Student: The target is the flagella biosynthesis regulatory protein FliT, from Erwiniaceae.

Target sequence: MSHLPHVFETYQHLLSLSQNMLRLANDGEWDALIATEVDYVSAVEKMALVTQKHSLSDRTLQQIRPVLRHLIDNETEVKRLLQQRQDELSRLIAGSTTQRNVLHAYGNLSGQLLMPHDHN

Starting minibinder: MTRRERKQEITLQILGALIELPDAYQRFIAALDKVIRGGPTDEEKEEARRTLREVVAIVERLQRLFAQL

A model of the two together, with the target as the first chain:
């Protein structure tokens, strides 16, 4: 019974990171999502190395499959949120007269609120 | 190639695509930030569309790979 507990714990950690990234995407916290990516990539790279170095049993592969499904479902939802965000902006841009009025209202207010000003 | 070996190979391909996806997110979010700043050029709008298509392509590849698992 080599490596099964360590593989499972590693996949559980990766799933936790993925769920946090999805939560951040749902909350519109895109800068925080980007900051989490380093930990996520490191965890995936570790799993790839373990998977590459060992001949995983059928049982281990069956245990990993539902975790992979969950990770892919999370990434699919993040993608959907990004598509939704771009579709909203595309509608605003395509309605140029309407967008001009909205941008003027936001321009007086949103210079501080909608565009991050991290350094002056 | 055995069924187990094939499933292990597909697992590795899924993990590889999961590694590519964060960079694609970062590129799209950066491109979108330029559009949000107001007055975007046509090139900035097209870059946002292009980088989103990259994200979509990777997610679709993940789904196809998982279907083979």
């Amino acid at each position: 019974m080599s490596h099964l507990p360590h593989v499972f714990e590693t996949y559980q950690h990766l799933l936790s990171l993925s769920q946090n990234m999805l939560r951040l995407a749902n909350d519109g916290e895109w800068d925080a999502l980007i900051a989490t990516e380093v930990d996520y990539v490191s965890a995936v790279e570790k799993m790839a190395l373990v998977t590459q170095k060992h001949s995983l049993s059928d049982r281990t592969l069956q245990q990993i499959r539902p975790v992979l499904r969950h990770l892919i479902d999370n990434e699919t939802e993040v993608k959907r949120l990004l598509q939704q965000r771009q579709d909203e902006l595309s509608r605003l841009i395509a309605g140029s007269t309407t967008q001009r009025n909205v941008l003027h209202a936001y321009g007086n207010l949103s210079g501080q609120l909608l565009m991050p000003h991290d350094h002056n | 190639m055995t069924r187990r070996e094939r499933k292990q190979e597909i697992t590795l391909q899924i993990l590889g695509a999961l590694i590519e996806l964060p960079d694609a997110y970062q590129r799209f979010i950066a491109a979108l930030d330029k559009v949000i700043r107001g007055g975007p050029t046509d090139e900035e709008k097209e870059e946002a569309r292009r980088t989103l298509r990259e994200v979509v392509a990777i997610v679709e590849r993940l789904q196809r790979l998982f279907a083979q698992l």

All structures and binding changes here are computed predictions, unconfirmed by measurement.

If p.Gln8Ile goes into the binder, is the predicted complex more or less stable?

Tutor: Much less stable. Gln8, in the binder's first helix, hydrogen-bonds to the backbone of target Thr51, His54 and Leu56. Isoleucine's side chain cannot, which probably explains why the binder docks differently, with Ile8 just grazing target Ile93 and Val102.

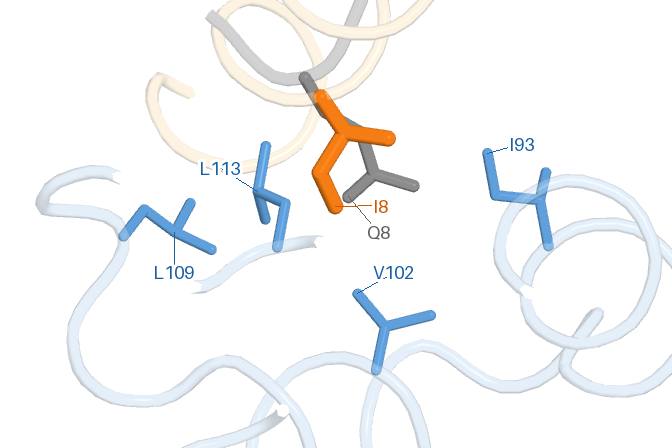
p.Gln8Ile near target Ile93 and Val102, with the old side chain gray, the new orange and target residues blue. These views use one predicted model apiece and draw its polar contacts as dashes; a bond that most other predictions lack is treated as absent in the text.

Student: Would you expect p.Gln63Met to loosen the binder's hold?

Tutor: Yes, the modelled hold loosens greatly. Gln63, in the second helix, hydrogen-bonds to target Thr76, while nonpolar methionine lies against target Val38 in a shifted pose. Binder Arg4 also loses its contacts.

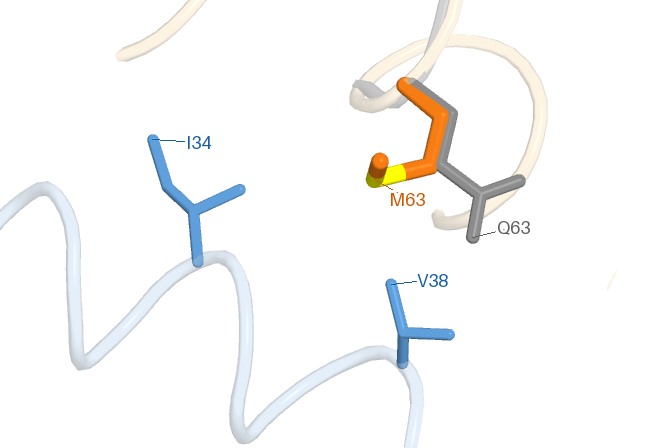
p.Gln63Met with target Ile34 and Val38.

Student: Does p.Gln8Ile/p.Phe66Leu weaken or strengthen predicted binding?

Tutor: It weakens it. Gln8's hydrogen bonds go again, and second-helix Phe66 gives up its patch of target Arg65, Leu68, Arg69 and Ile72. The binder settles elsewhere, with Ile8 against target Gln99 and Leu103, and Leu66 against Ile34.

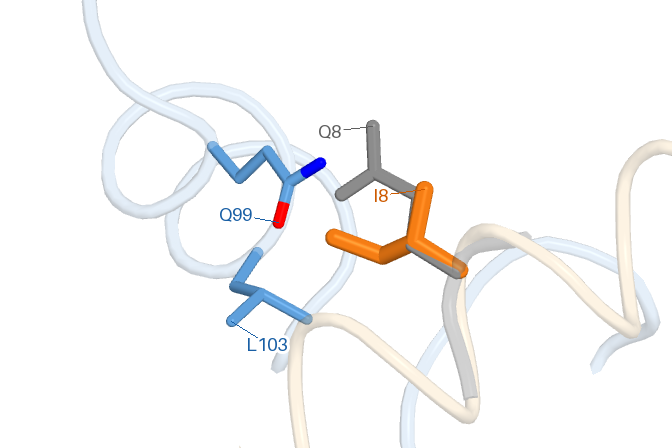
p.Gln8Ile with target Gln99 and Leu103.

Student: Is there any binding benefit from p.Pro22Glu/p.Leu69Ser?

Tutor: None, it's a large predicted liability. First-helix Pro22 rests against target Glu37, Tyr40 and Val41. In a new pose, glutamate lies near target Glu37 and Glu75, suggesting repulsion. The binder's last residue also loses target Arg65 on becoming serine, so either mutation could be responsible.

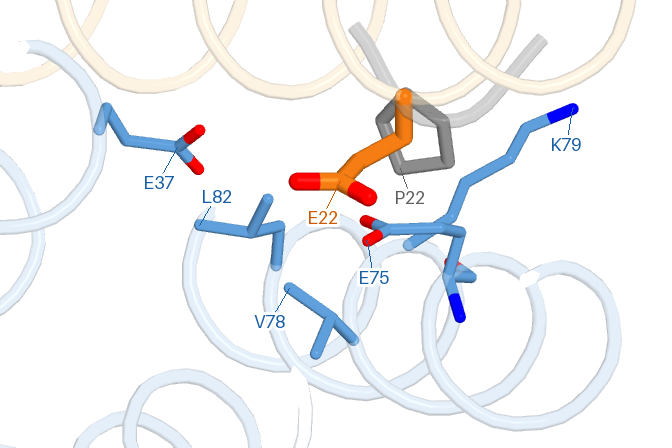
p.Pro22Glu with target Glu37, Glu75, Val78 and Lys79.

Student: What is the predicted consequence of p.Gln63Glu?

Tutor: Improvement. The hydrogen bond to target Thr76 gives way to a salt bridge with Arg69 and packing against Ile72. These apparently outweigh the like charge of nearby target Asp73. This becomes the best design so far, and the next step builds on it.

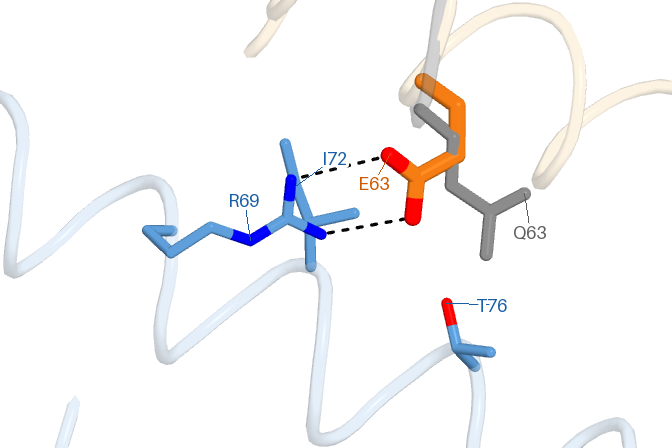
p.Gln63Glu with target Arg69, Ile72 and Thr76.

Student: With p.Gly39Pro added, is the modelled complex more or less stable?

Tutor: Far less stable. Neither residue makes a lasting target contact from this loop between the binder's helices, so direct contacts don't explain it. Rigid proline may distort the turn: the pose shifts, and binder Tyr25 loses its hydrogen bond to target Glu75's backbone.

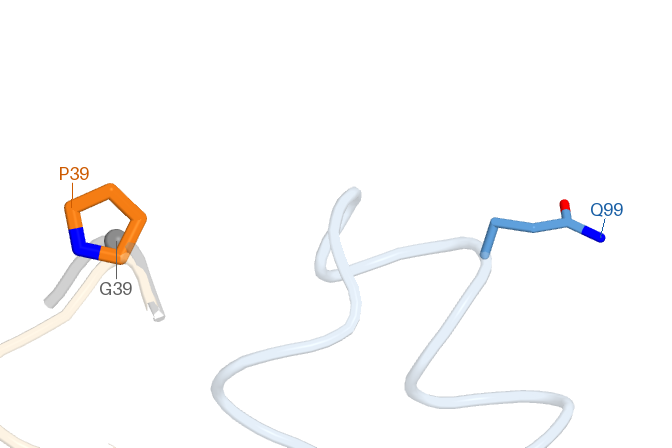
p.Gly39Pro with target Gln99.

Student: Should p.Arg49His/p.Phe66Leu loosen the hold?

Tutor: Yes, sharply, in the prediction. Second-helix Arg49 only brushes target Gln86, and histidine loses even that. Leu66 keeps target Arg69 and Ile72 but misses Arg65 and Leu68, while binder Gln8 loses its bond to target His54. Reduced coverage at 66 is a plausible cause, though not an isolated one.

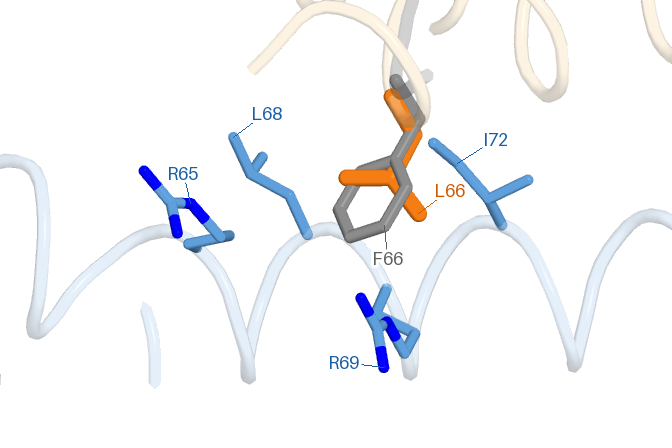
p.Phe66Leu with target Arg65, Leu68, Arg69 and Ile72.

Student: Does p.Arg4Glu strengthen or weaken computed binding?

Tutor: It weakens it. Arg4, early in the first helix, hydrogen-bonds to target Ser55 and the Leu56 backbone, and lies along Ser57 and Asp58. Glutamate hardly reaches this stretch, probably because it is shorter and cannot donate those bonds.

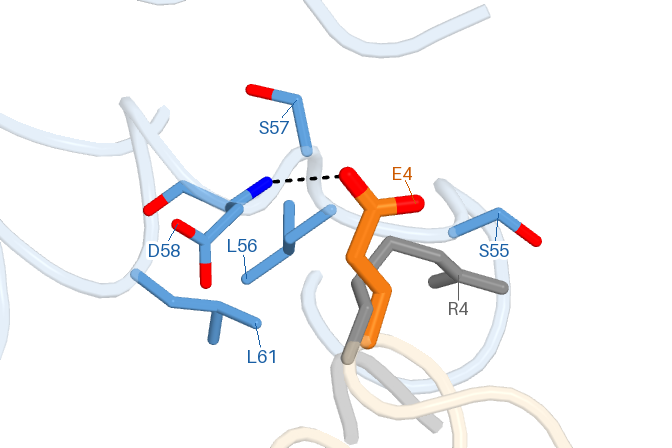
p.Arg4Glu with target Ser55, Leu56, Ser57 and Asp58.

Student: Any benefit from p.Leu15Glu/p.Glu63Arg?

Tutor: No, it's a major predicted liability, though the pose is too uncertain to read new contacts. First-helix Leu15 normally nestles against target Val44, Met47 and Ala48, a greasy surface ill suited to charge. Arginine at 63 would face target Arg69 with a like charge. Either could do harm.

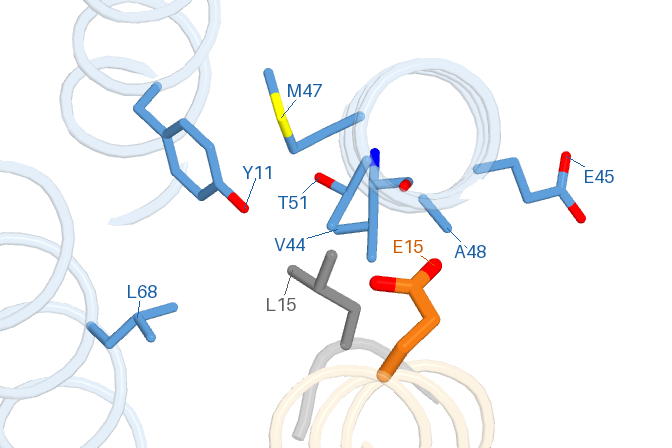
p.Leu15Glu laid onto the earlier pose, with target Val44, Met47 and Ala48.

Student: How would you sum up the prediction for p.Leu18Ser/p.Ile36Thr?

Tutor: Decline, a steep one. In the first helix, Leu18 lightly touches target Tyr40, Val44, Leu71 and Glu75, and Ile36 meets Leu89. Neither smaller, polar replacement keeps a steady contact, and the pose shifts, suggesting that hydrophobic bulk matters at one or both sites.

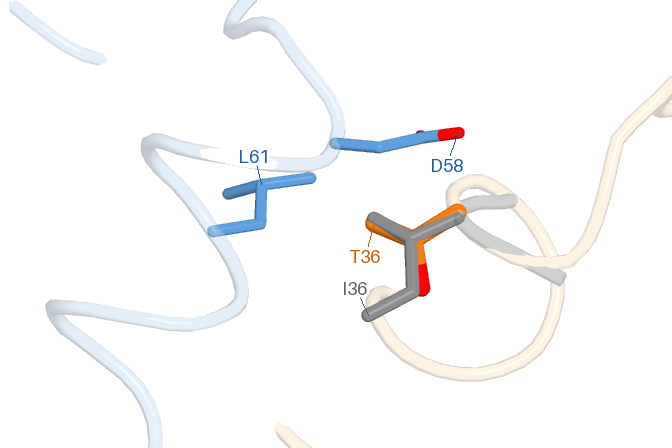
p.Ile36Thr with target Asp58 and Leu61.

Student: Would p.Pro22Ser/p.Tyr25Arg make the predicted complex more or less stable?

Tutor: More stable. Ser22 trades proline's packing for a hydrogen bond to target Glu37. One helical turn along, Tyr25 hydrogen-bonds to target Glu75 and touches Val78 and Leu82, whereas arginine forms salt bridges with both Glu37 and Glu75 and keeps Leu82. Binder Leu18 and Gln26 also gain packing on target Val44 and Glu37, respectively.

Both new side chains seem suited to this acidic patch, so the credit belongs to the pair. They join Glu63 in the best design so far.

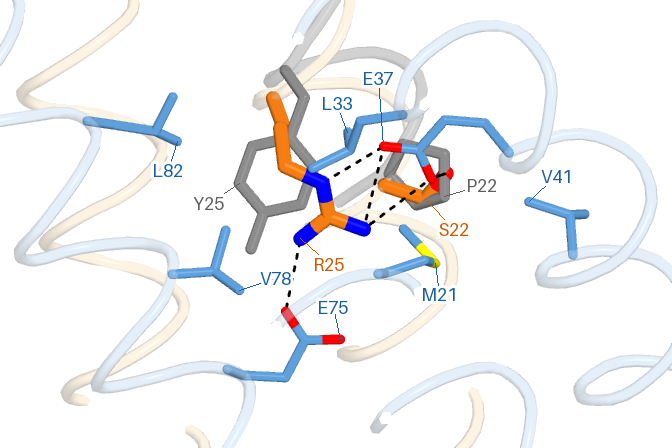
p.Pro22Ser/p.Tyr25Arg with target Glu37, Glu75 and Leu82.

Student: Do you expect p.Phe28Met/p.Phe66Glu to loosen the hold?

Tutor: Yes, the computed hold is far looser. First-helix Met28 keeps phenylalanine's contacts with target Leu82 and Gln86. Glu66 forms salt bridges with target Arg65 and Arg69 and keeps Ile72, but loses Leu68. Binder Gln26, Leu32 and Val56 shed contacts too. The new charge pairs apparently cannot make up for removing two aromatic rings.

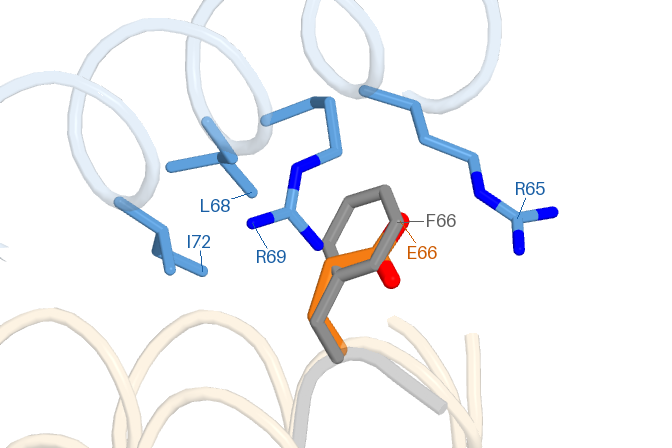
p.Phe66Glu with target Arg65, Leu68, Arg69 and Ile72.

Student: Does p.Leu52Ser weaken or strengthen modelled binding?

Tutor: Neither, it's about steady. Second-helix Leu52 lies against target Gln83 and Gln86, and serine hydrogen-bonds to Gln86 instead. That bond may offset the lost packing on this polar surface. Leu52 stays.

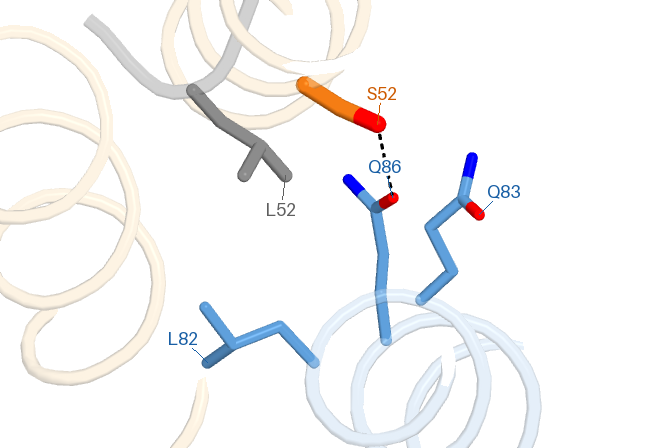
p.Leu52Ser with target Leu82, Gln83 and Gln86.

Student: Does p.Leu12Trp/p.Phe66Tyr bring any benefit?

Tutor: No real benefit or harm is predicted. First-helix Trp12 covers target Ala48, Thr51 and Gln52 as leucine does, and Tyr66 keeps all of phenylalanine's partners. Binder Leu18 loses target Val44, and binder Lys7 nears the like-charged target Arg65. The extra bulk seems tolerated, but neither mutation is kept.

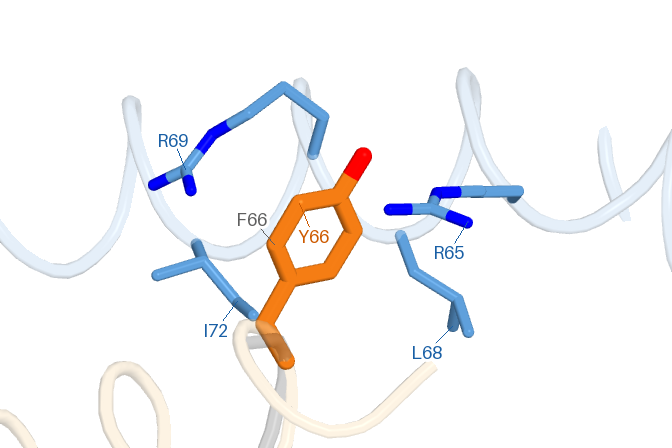
p.Phe66Tyr with target Arg65, Leu68, Arg69 and Ile72.

Student: What verdict fits the prediction for p.Asp33Pro/p.Glu63Phe?

Tutor: Decline, and a large one. Pro33 removes a like charge near target Asp31 but may disrupt the first helix. Phe63 touches target Ile72 and Thr76, sacrificing the Arg69 salt bridge. Binder Leu32 and Ala48 also lose target Gln86. The two mutations' effects cannot be separated.

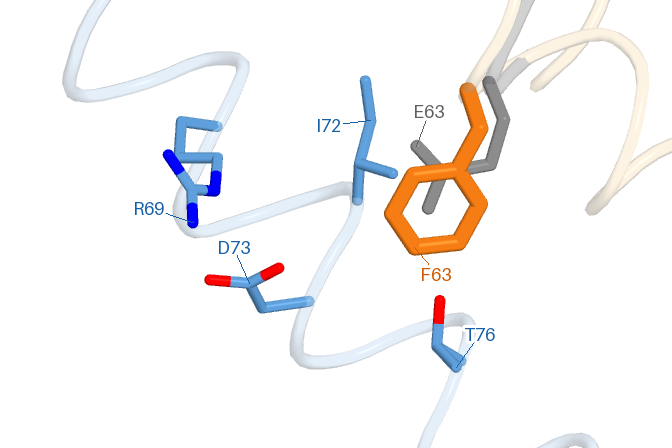
p.Glu63Phe with target Arg69, Ile72, Asp73 and Thr76.

Student: If p.Leu21Ile/p.Leu62Phe goes in, is the computed complex more or less stable?

Tutor: Much less stable. First-helix Leu21 normally meets target Glu75, and second-helix Leu62 meets Ile72. The binder docks differently, with both replacements against target Glu37 and Phe62 also against Ile34. Both remain hydrophobic, so side-chain shape may be the problem.

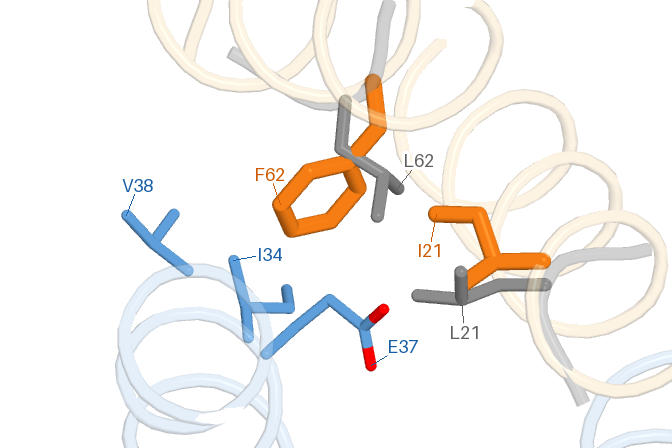
p.Leu21Ile/p.Leu62Phe with target Ile34, Glu37 and Val38.

Student: Which design is best overall?

Tutor: The one carrying p.Pro22Ser/p.Tyr25Arg/p.Gln63Glu. It is predicted to bind far better than the starting design, with a confidently modelled interface.

Final sequence: MTRRERKQEITLQILGALIELSDARQRFIAALDKVIRGGPTDEEKEEARRTLREVVAIVERLERLFAQL

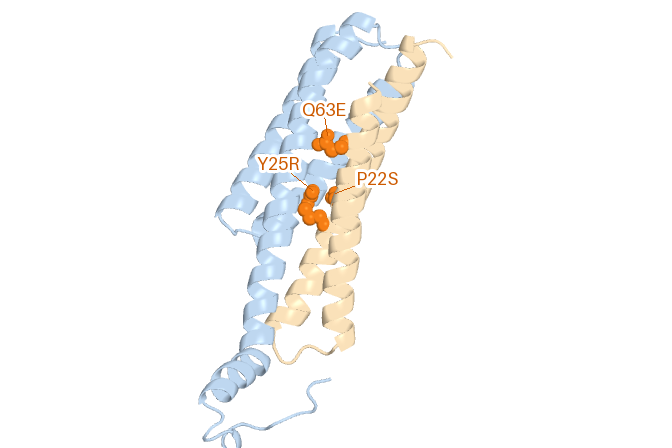
The whole final complex, target pale blue and binder pale orange, with mutated side chains as orange spheres.

Student: What does this target want from a binder?

Tutor: The predictions favor matched charges: binder Arg25, accompanied by Ser22, at target Glu37 and Glu75, and binder Glu63 at target Arg69. They also favor hydrogen-bond donors at binder 4 and 8 for the target backbone from Thr51 to Leu56.

Hydrophobic contacts run along both helices: binder Leu15 and Leu18 around target Val44, Phe28 on Leu82, Ile36 on Leu89, Leu62 on Ile72, and an aromatic ring at 66 across Arg65, Leu68, Arg69 and Ile72. That evidence comes from paired mutations, so individual contributions are uncertain. Binder positions 12 and 52 appear more tolerant.

The predictions argue against glutamate at binder 4, isoleucine at 8, methionine at 63 and proline at 39. More tentatively, they advise avoiding acid at 15 or 22, arginine or phenylalanine at 63, proline at 33, and shrinking or reshaping the hydrophobic side chains above.